# Reshaping a minibinder against a Crenobacter transpeptidase

Let us begin with a tryptophan. It sat on a helix of our target, the murein L,D-transpeptidase from Crenobacter, in a site it shared with acidic residues and several arginines. A 67-residue minibinder laid its first helix across this surface. Every structure here was predicted, and every outcome was calculated from those models rather than measured.

Our target: MHKRLRLASLLLWLSLYYGPAWADQAGWVLVESGTRTLTVLSGENKTLDRFDNISVGRGGIAPLHYRGDDTTPRGDYRILAIRPSRRFGTFVALDYPTPDHAGQAADAGRLDPDSFDAIVEAWLARRLPPQDTVLGGAIGIHGVGRGDPAIHRAFDWTDGCVALSNAQLHRFARWVRVGMRVVIR

Our starting binder: MRRRRRMELLYALWKTAQKIEFARQSGRRPSPEDIEALLALAEEIREEFGPGSPLYRLALAAVEEIR

The two are predicted to dock like this:
């Protein structure tokens, strides 16, 4: 690796970065379980939209989720896919487990090195990470679908996902794109 | 010992690449420090594990993604 190559790559990269993408009001999503809100924010952290009375996993929020514990894992995610769901209307898939979750699980002696490597490699390749490790998978944002709105209003009810009302999901879907940052805390 | 080092470097690659990507998404320029850190990390991996190593190929992929 030569220093001249690094410098040339940096200059080219800066040139591309100044393109029209700056005009798209690039944003991110913040899920706050303590207030049961989902907020869409601009790059300058201006609130663009807010969704109250969201539900999370019935095990609550946790720094680390293990398969079957019904917690919603805190984390700093990218949206991997936005796809139709017969059950939920739309499913906004997150890149769970992230390398941070994999690192925590490995430090706890709960995740093998090959699975850690696979999760990091998937992140770098923008692919779905392994869903069959001790960390489980299938974490995302979706609607109530055909479920009971009264349960949604009263309880955190999911297996780990973030749930919006169907009307909220319709409005939320207009903001999101593949690759967009989502923070759950 | 060498397996732990590999994991530390992979985690560092991910963390640095993530910082750069999320700055871009927020409409901000990634800091020159973060870009230089990613490039320095790739060189460190090359020196320690070799240019033909699987770990170095991942480092190059991370560098290519921030172009």
């Amino acid at each position: 690796m030569h220093k001249r190559l690094r410098l040339a790559s940096l200059l080219l990269w800066l040139s591309l970065y100044y393109g029209p993408a700056w005009a798209d009001q690039a944003g991110w999503v913040l899920v706050e379980s303590g207030t049961r809100t989902l907020t869409v924010l601009s790059g300058e952290n201006k609130t663009l939209d807010r969704f109250d009375n969201i539900s999370v996993g019935r095990g609550g929020i946790a720094p680390l989720h293990y398969r079957g514990d019904d917690t919603t894992p805190r984390g700093d995610y990218r949206i991997l896919a936005i796809r139709p769901s017969r059950r939920f209307g739309t499913f906004v898939a997150l890149d769970y487990p992230t390398p941070d979750h994999a690192g925590q699980a490995a430090d706890a002696g709960r995740l093998d090195p090959d699975s850690f490597d696979a999760i990091v490699e998937a992140w770098l390749a923008r692919r779905l990470p392994p869903q069959d490790t001790v960390l489980g998978g299938a974490i995302g944002i979706h609607g109530v679908g055909r479920g009971d709105p009264a349960i949604h209003r009263a309880f955190d009810w999911t297996d780990g996902c973030v749930a919006l009302s169907n009307a909220q999901l319709h409005r939320f879907a207009r903001w999101v794109r593949v690759g967009m940052r989502v923070v759950i805390r | 010992m060498r397996r732990r080092r590999r994991m530390e470097l992979l985690y560092a690659l991910w963390k640095t690449a993530q910082k750069i990507e999320f700055a871009r998404q927020s409409g901000r320029r990634p800091s020159p420090e973060d870009i230089e850190a990613l490039l320095a990390l790739a060189e460190e991996i090359r020196e320690e594990f070799g240019p033909g190593s699987p770990l170095y190929r991942l480092a190059l992929a991370a560098v290519e993604e921030i172009r």

Each step changed the best design so far, which we will call the reference. Substitutions always refer to the binder.

## Step 1: Q25D/R46F

On helix 1, Q25 hydrogen-bonded to the target backbone at G179 and R181 and rested against M180. R46, on helix 2, had no lasting contact. Predicted affinity fell sharply, and the binder could no longer be placed reliably. Aspartate cannot donate hydrogen bonds as glutamine does, which may have mattered, but either substitution could have been responsible.

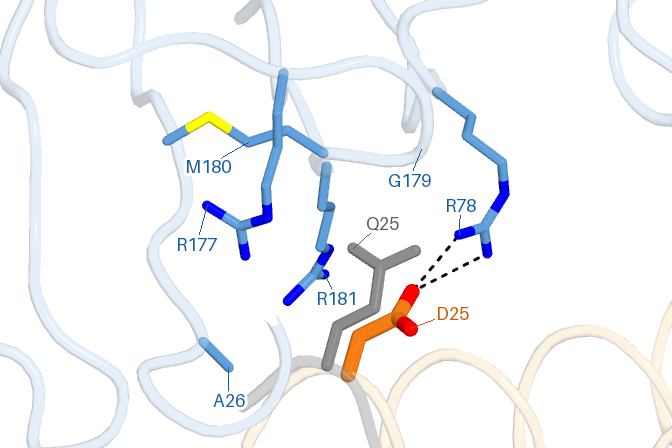
Q25D, with the old side chain gray, the new one orange, and target residues including G179, M180 and R181 blue. Dashes in these pictures mark polar contacts in a single prediction; only those that persist from model to model count as bonds in the text.

## Step 2: Q18L/E65H

Q18 lay against that target tryptophan, W123, while E65 on helix 3 formed a salt bridge with target R126. This pair ranked far worse. Both new residues touched the same partners, but the bridge was gone, and binder Q25 left target M180. Losing the charge pair was a plausible cause, though leucine may have contributed.

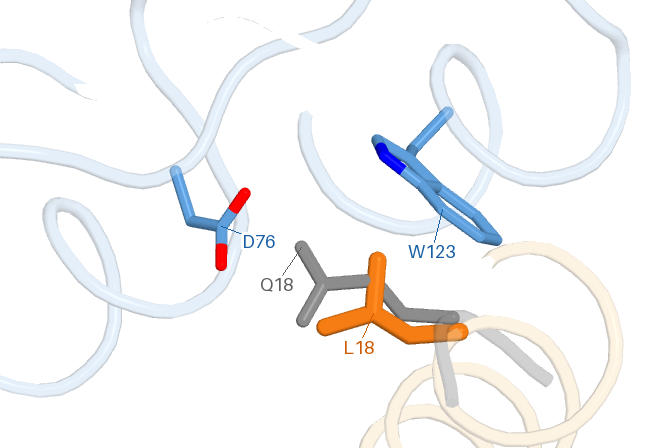
Q18L beside target D76 and W123.

## Step 3: L39M/E43S

L39 and E43, both on helix 2, made no consistent contact with the target. Predicted affinity was essentially unchanged, and we kept the reference. Their replacements stayed out of the interface too, which probably explained the indifference.

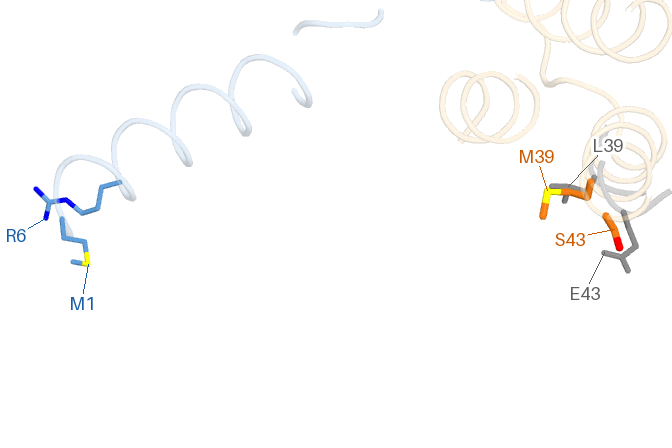
L39M/E43S with target M1 and R6.

## Step 4: R24F

R24 belonged to helix 1 but had no regular target partner. The variant was predicted to bind more weakly. Phenylalanine found no partner either. Elsewhere, binder R3 gained a salt bridge to target D117 and binder Q25 lost target M180, changes that did not clearly explain the decline.

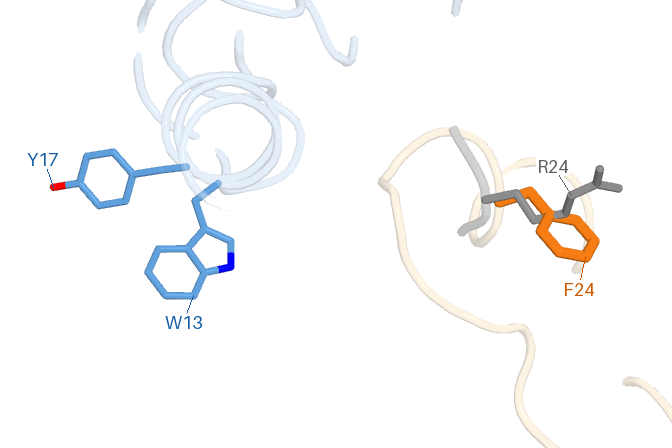
R24F with target W13 and Y17.

## Step 5: W14E

Midway along helix 1, W14 nestled against target P99, D100 and W123. With glutamate there, the design ranked far worse, and no dependable binding arrangement emerged. The likely trouble was twofold: a broad aromatic surface disappeared, and a negative charge arrived beside the target's acidic D100.

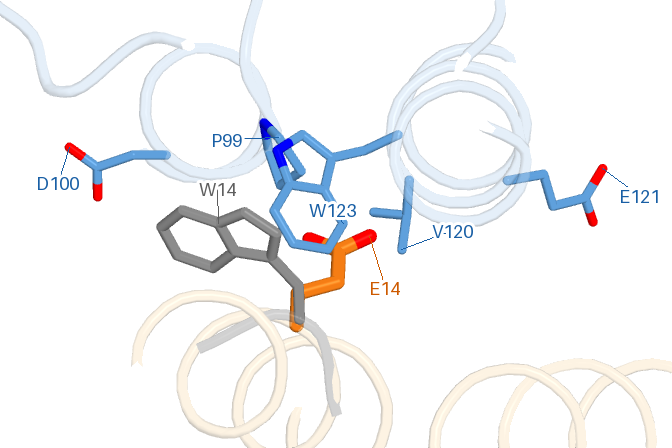
W14E laid onto the earlier design's pose, near target P99, D100 and W123.

## Step 6: L10V/F22P

L10 touched target D117 and V120, and farther along helix 1, F22 met target D76, R78 and R181. Predicted affinity dropped steeply, leaving the binder's placement uncertain. Proline removes a backbone hydrogen-bond donor, and valine is shorter and less suited to helices than leucine, so either could have disturbed both helix and packing.

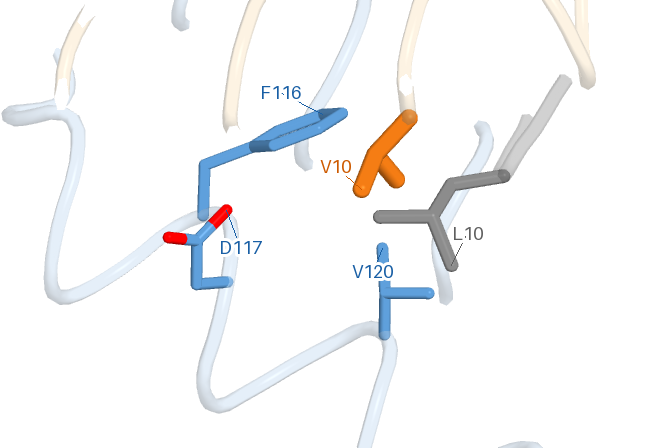
L10V with target F116, D117 and V120.

## Step 7: E21W/R46W

E21 on helix 1 paired with two target arginines, R78 and R126, whereas R46 remained outside the interface. The design ranked about level and was not kept. W21 lay against both arginines and hydrogen-bonded to the backbone of target G179, W46 stayed unengaged, and binder Q25 lost its backbone bonds. The ring's new contacts may have offset the lost ones.

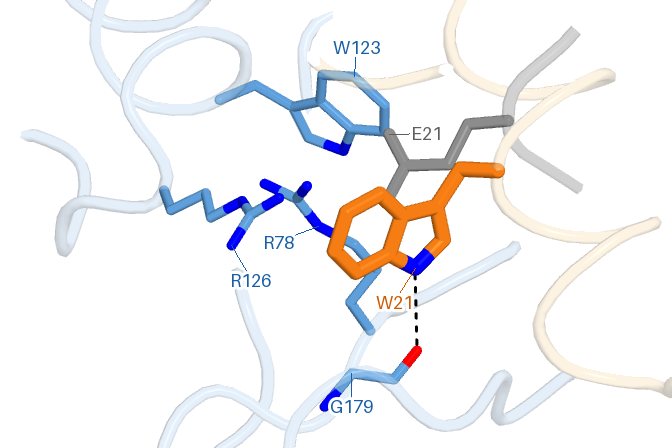
E21W among target R78, W123, R126 and G179.

## Step 8: A17S/I66E

A17 sat against target W123, and I66 on helix 3 had no stable partner. Predicted affinity held steady, so the starting design remained our reference. Serine, also small, preserved the tryptophan contact. E66 added a salt bridge to target R126, perhaps worth little because two binder glutamates already reached that arginine.

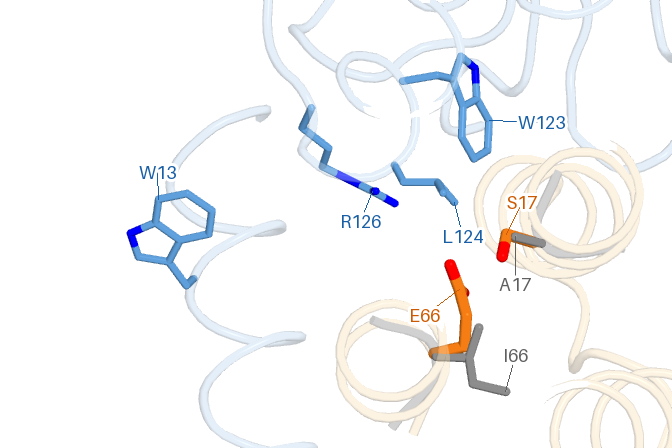
A17S/I66E with target W123, L124 and R126.

## Step 9: M7Q/W14Y

Early in helix 1, M7 leaned on target F116, while W14 covered target P99, D100 and W123. This design was predicted to bind more tightly and became the reference.

Both replacements kept those contacts and added hydrogen bonds, Q7 to target D117 and Y14 to target D100. Binder Y11 also reached target P99, and binder K15 paired with D100. Offering donors to acidic residues while retaining packing probably helped, although we could not divide the credit between the substitutions.

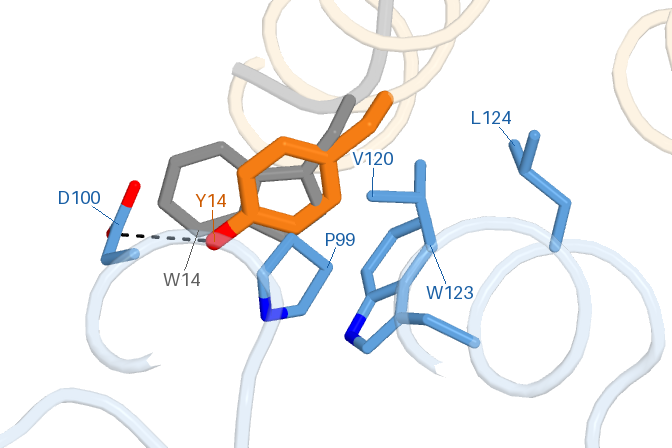
W14Y with target P99, D100 and W123.

## Step 10: R3S/R24V

In the new reference, R3 touched target P113 and formed salt bridges with D114 and D117, while R24 still had no partner. Predicted affinity fell. Neither replacement engaged the target, and binder Q25 lost its bond to target G179. Removing a positive charge from the acidic patch seemed costly, but position 24 could also have contributed.

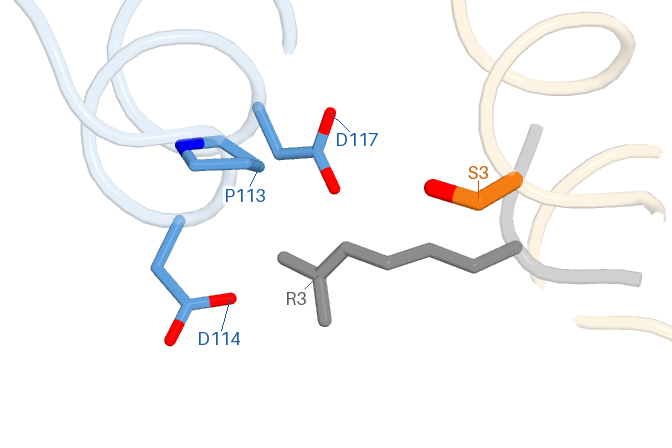
R3S with target P113, D114 and D117.

## Step 11: Y14R/P30A

Y14 lay against target P99, D100 and W123 and hydrogen-bonded to D100. P30 occupied a binder loop with no persistent contact. The variant ranked worse. It adopted a different pose, in which R14 made only a salt bridge to D100. Charge pairing apparently did not replace the ring's packing, though the loop substitution may also have mattered.

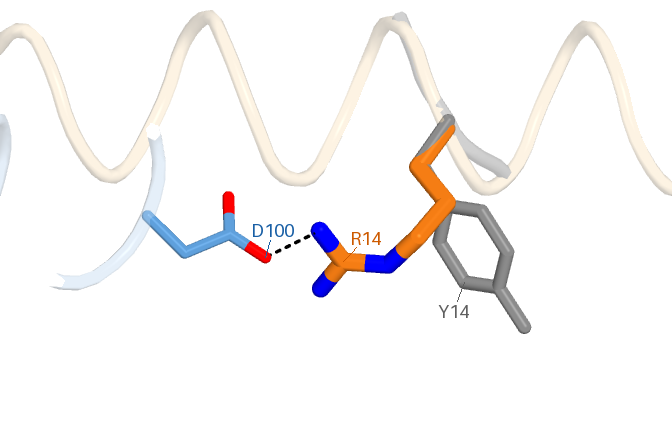
Y14R beside target D100, with the old binder laid onto the new pose.

## Step 12: Y11L/E21Q

Y11 contacted target P99 and F116 and hydrogen-bonded to D100, while E21 bridged target R78 and R126. The pair was predicted to bind more weakly. L11 kept the packing without the hydrogen bond, and Q21 traded both salt bridges for a hydrogen bond to R78 and contact with target W123. The binder shifted, its Q7 bond moving from target D117 to D107. Losing either the hydroxyl or the charge could have accounted for this.

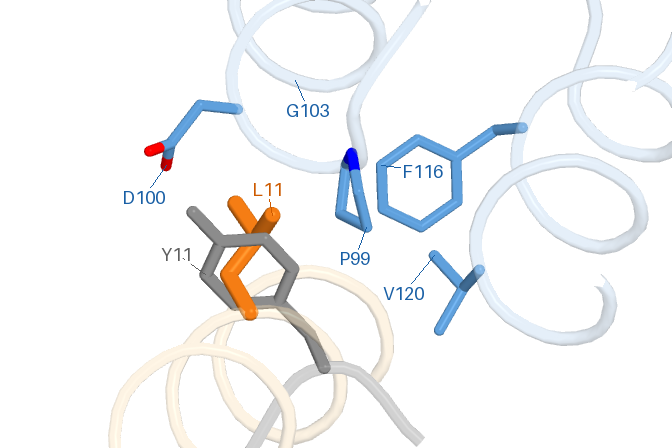
Y11L with target P99, D100 and F116.

## Step 13: Y14F/R24L

Here the substitutions took away Y14's hydroxyl, bonded to target D100, and replaced the unpartnered R24. The ranking hardly moved, and the reference stood. F14 still met target P99, D100 and W123, while L24 made no regular contact. This suggested that the ring at position 14 mattered more than its hydrogen bond, and that arginine at 24 was not indispensable.

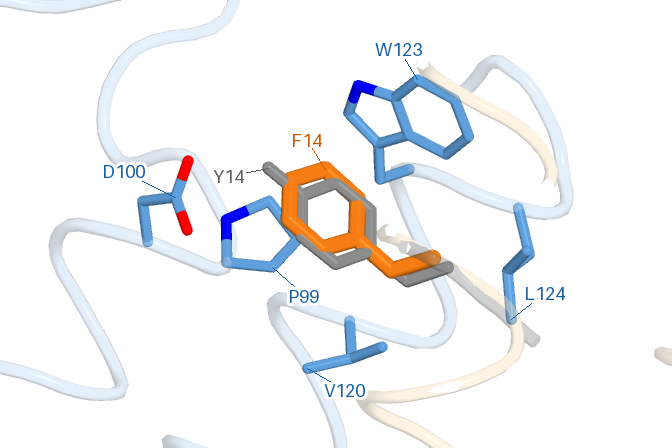
Y14F with target P99, D100 and W123.

## Step 14: E21D

E21, salt-bridged to target R78 and R126, was shortened by one methylene group. Predicted affinity rose, and this design became the reference. D21 held both bridges. Binder F22 gained contact with target Y77 and binder S26 with target G27, while binder Q25 lost its bond to target G179. The shorter acid may have let this end of the helix settle more snugly.

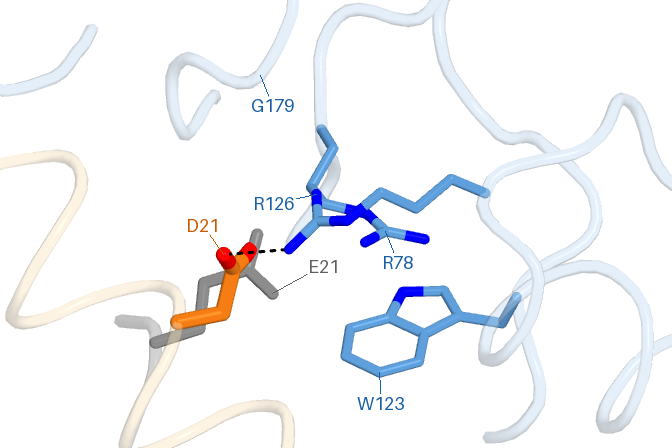
E21D with target R78, W123, R126 and G179.

## Step 15: Q25R

Q25 now touched target G179 and made a backbone hydrogen bond with target R177. The arginine variant was predicted to bind far more weakly. R25 retained those contacts and even bonded to the G179 backbone, but it brought positive charge close to target R126. Repulsion probably outweighed the added bond. Binder S26 also exchanged its contact with target G27 for a backbone bond to target G43.

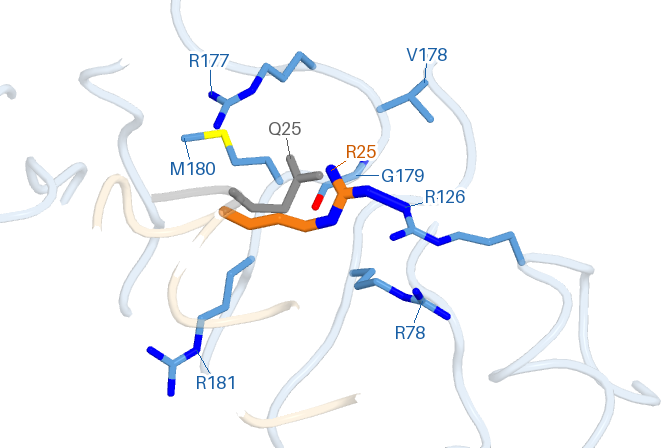
Q25R with target R126, R177 and G179.

## M7Q/W14Y/E21D and what the target wanted

The best design came from step 14. It carried M7Q/W14Y/E21D and ranked far better than the start, with a confidently predicted interface.

Its sequence: MRRRRRQELLYALYKTAQKIDFARQSGRRPSPEDIEALLALAEEIREEFGPGSPLYRLALAAVEEIR

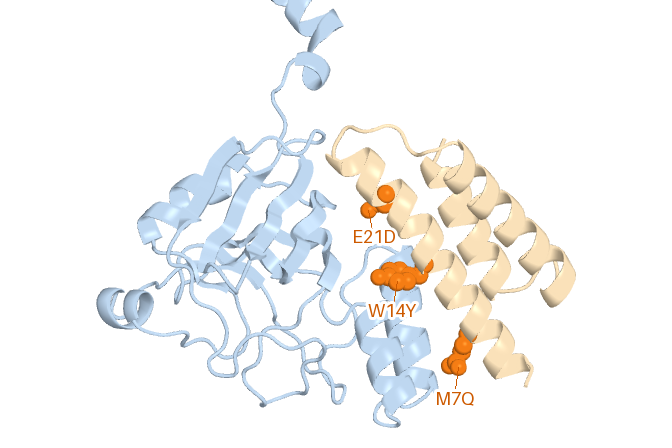
The final complex, with the target pale blue, the binder pale orange and the M7Q/W14Y/E21D side chains as orange spheres.

So what did the predictions favor? Helix 1 carried most of the interface, supported by L58 and E65 on helix 3. At its center, they favored an aromatic ring at binder position 14 against target P99 and W123, with phenylalanine apparently serving about as well as tyrosine. Toward the target's acidic residues, the best design offered positive charges at 3, 6 and 15 and hydrogen-bond donors at 7, 11 and 14. Toward target R78 and R126 it offered acids at 21 and 65, with aspartate preferred to glutamate at 21. It also kept leucine at 10, a small residue at 17, phenylalanine at 22 and neutral glutamine at 18 and 25.

The predictions argued most directly against glutamate at 14, arginine at 25 and, less strongly, phenylalanine at 24. Paired substitutions also cast doubt on arginine at 14, aspartate at 25 and proline within helix 1. Above all, they favored polar groups matched to their target neighbors, with the existing packing left intact.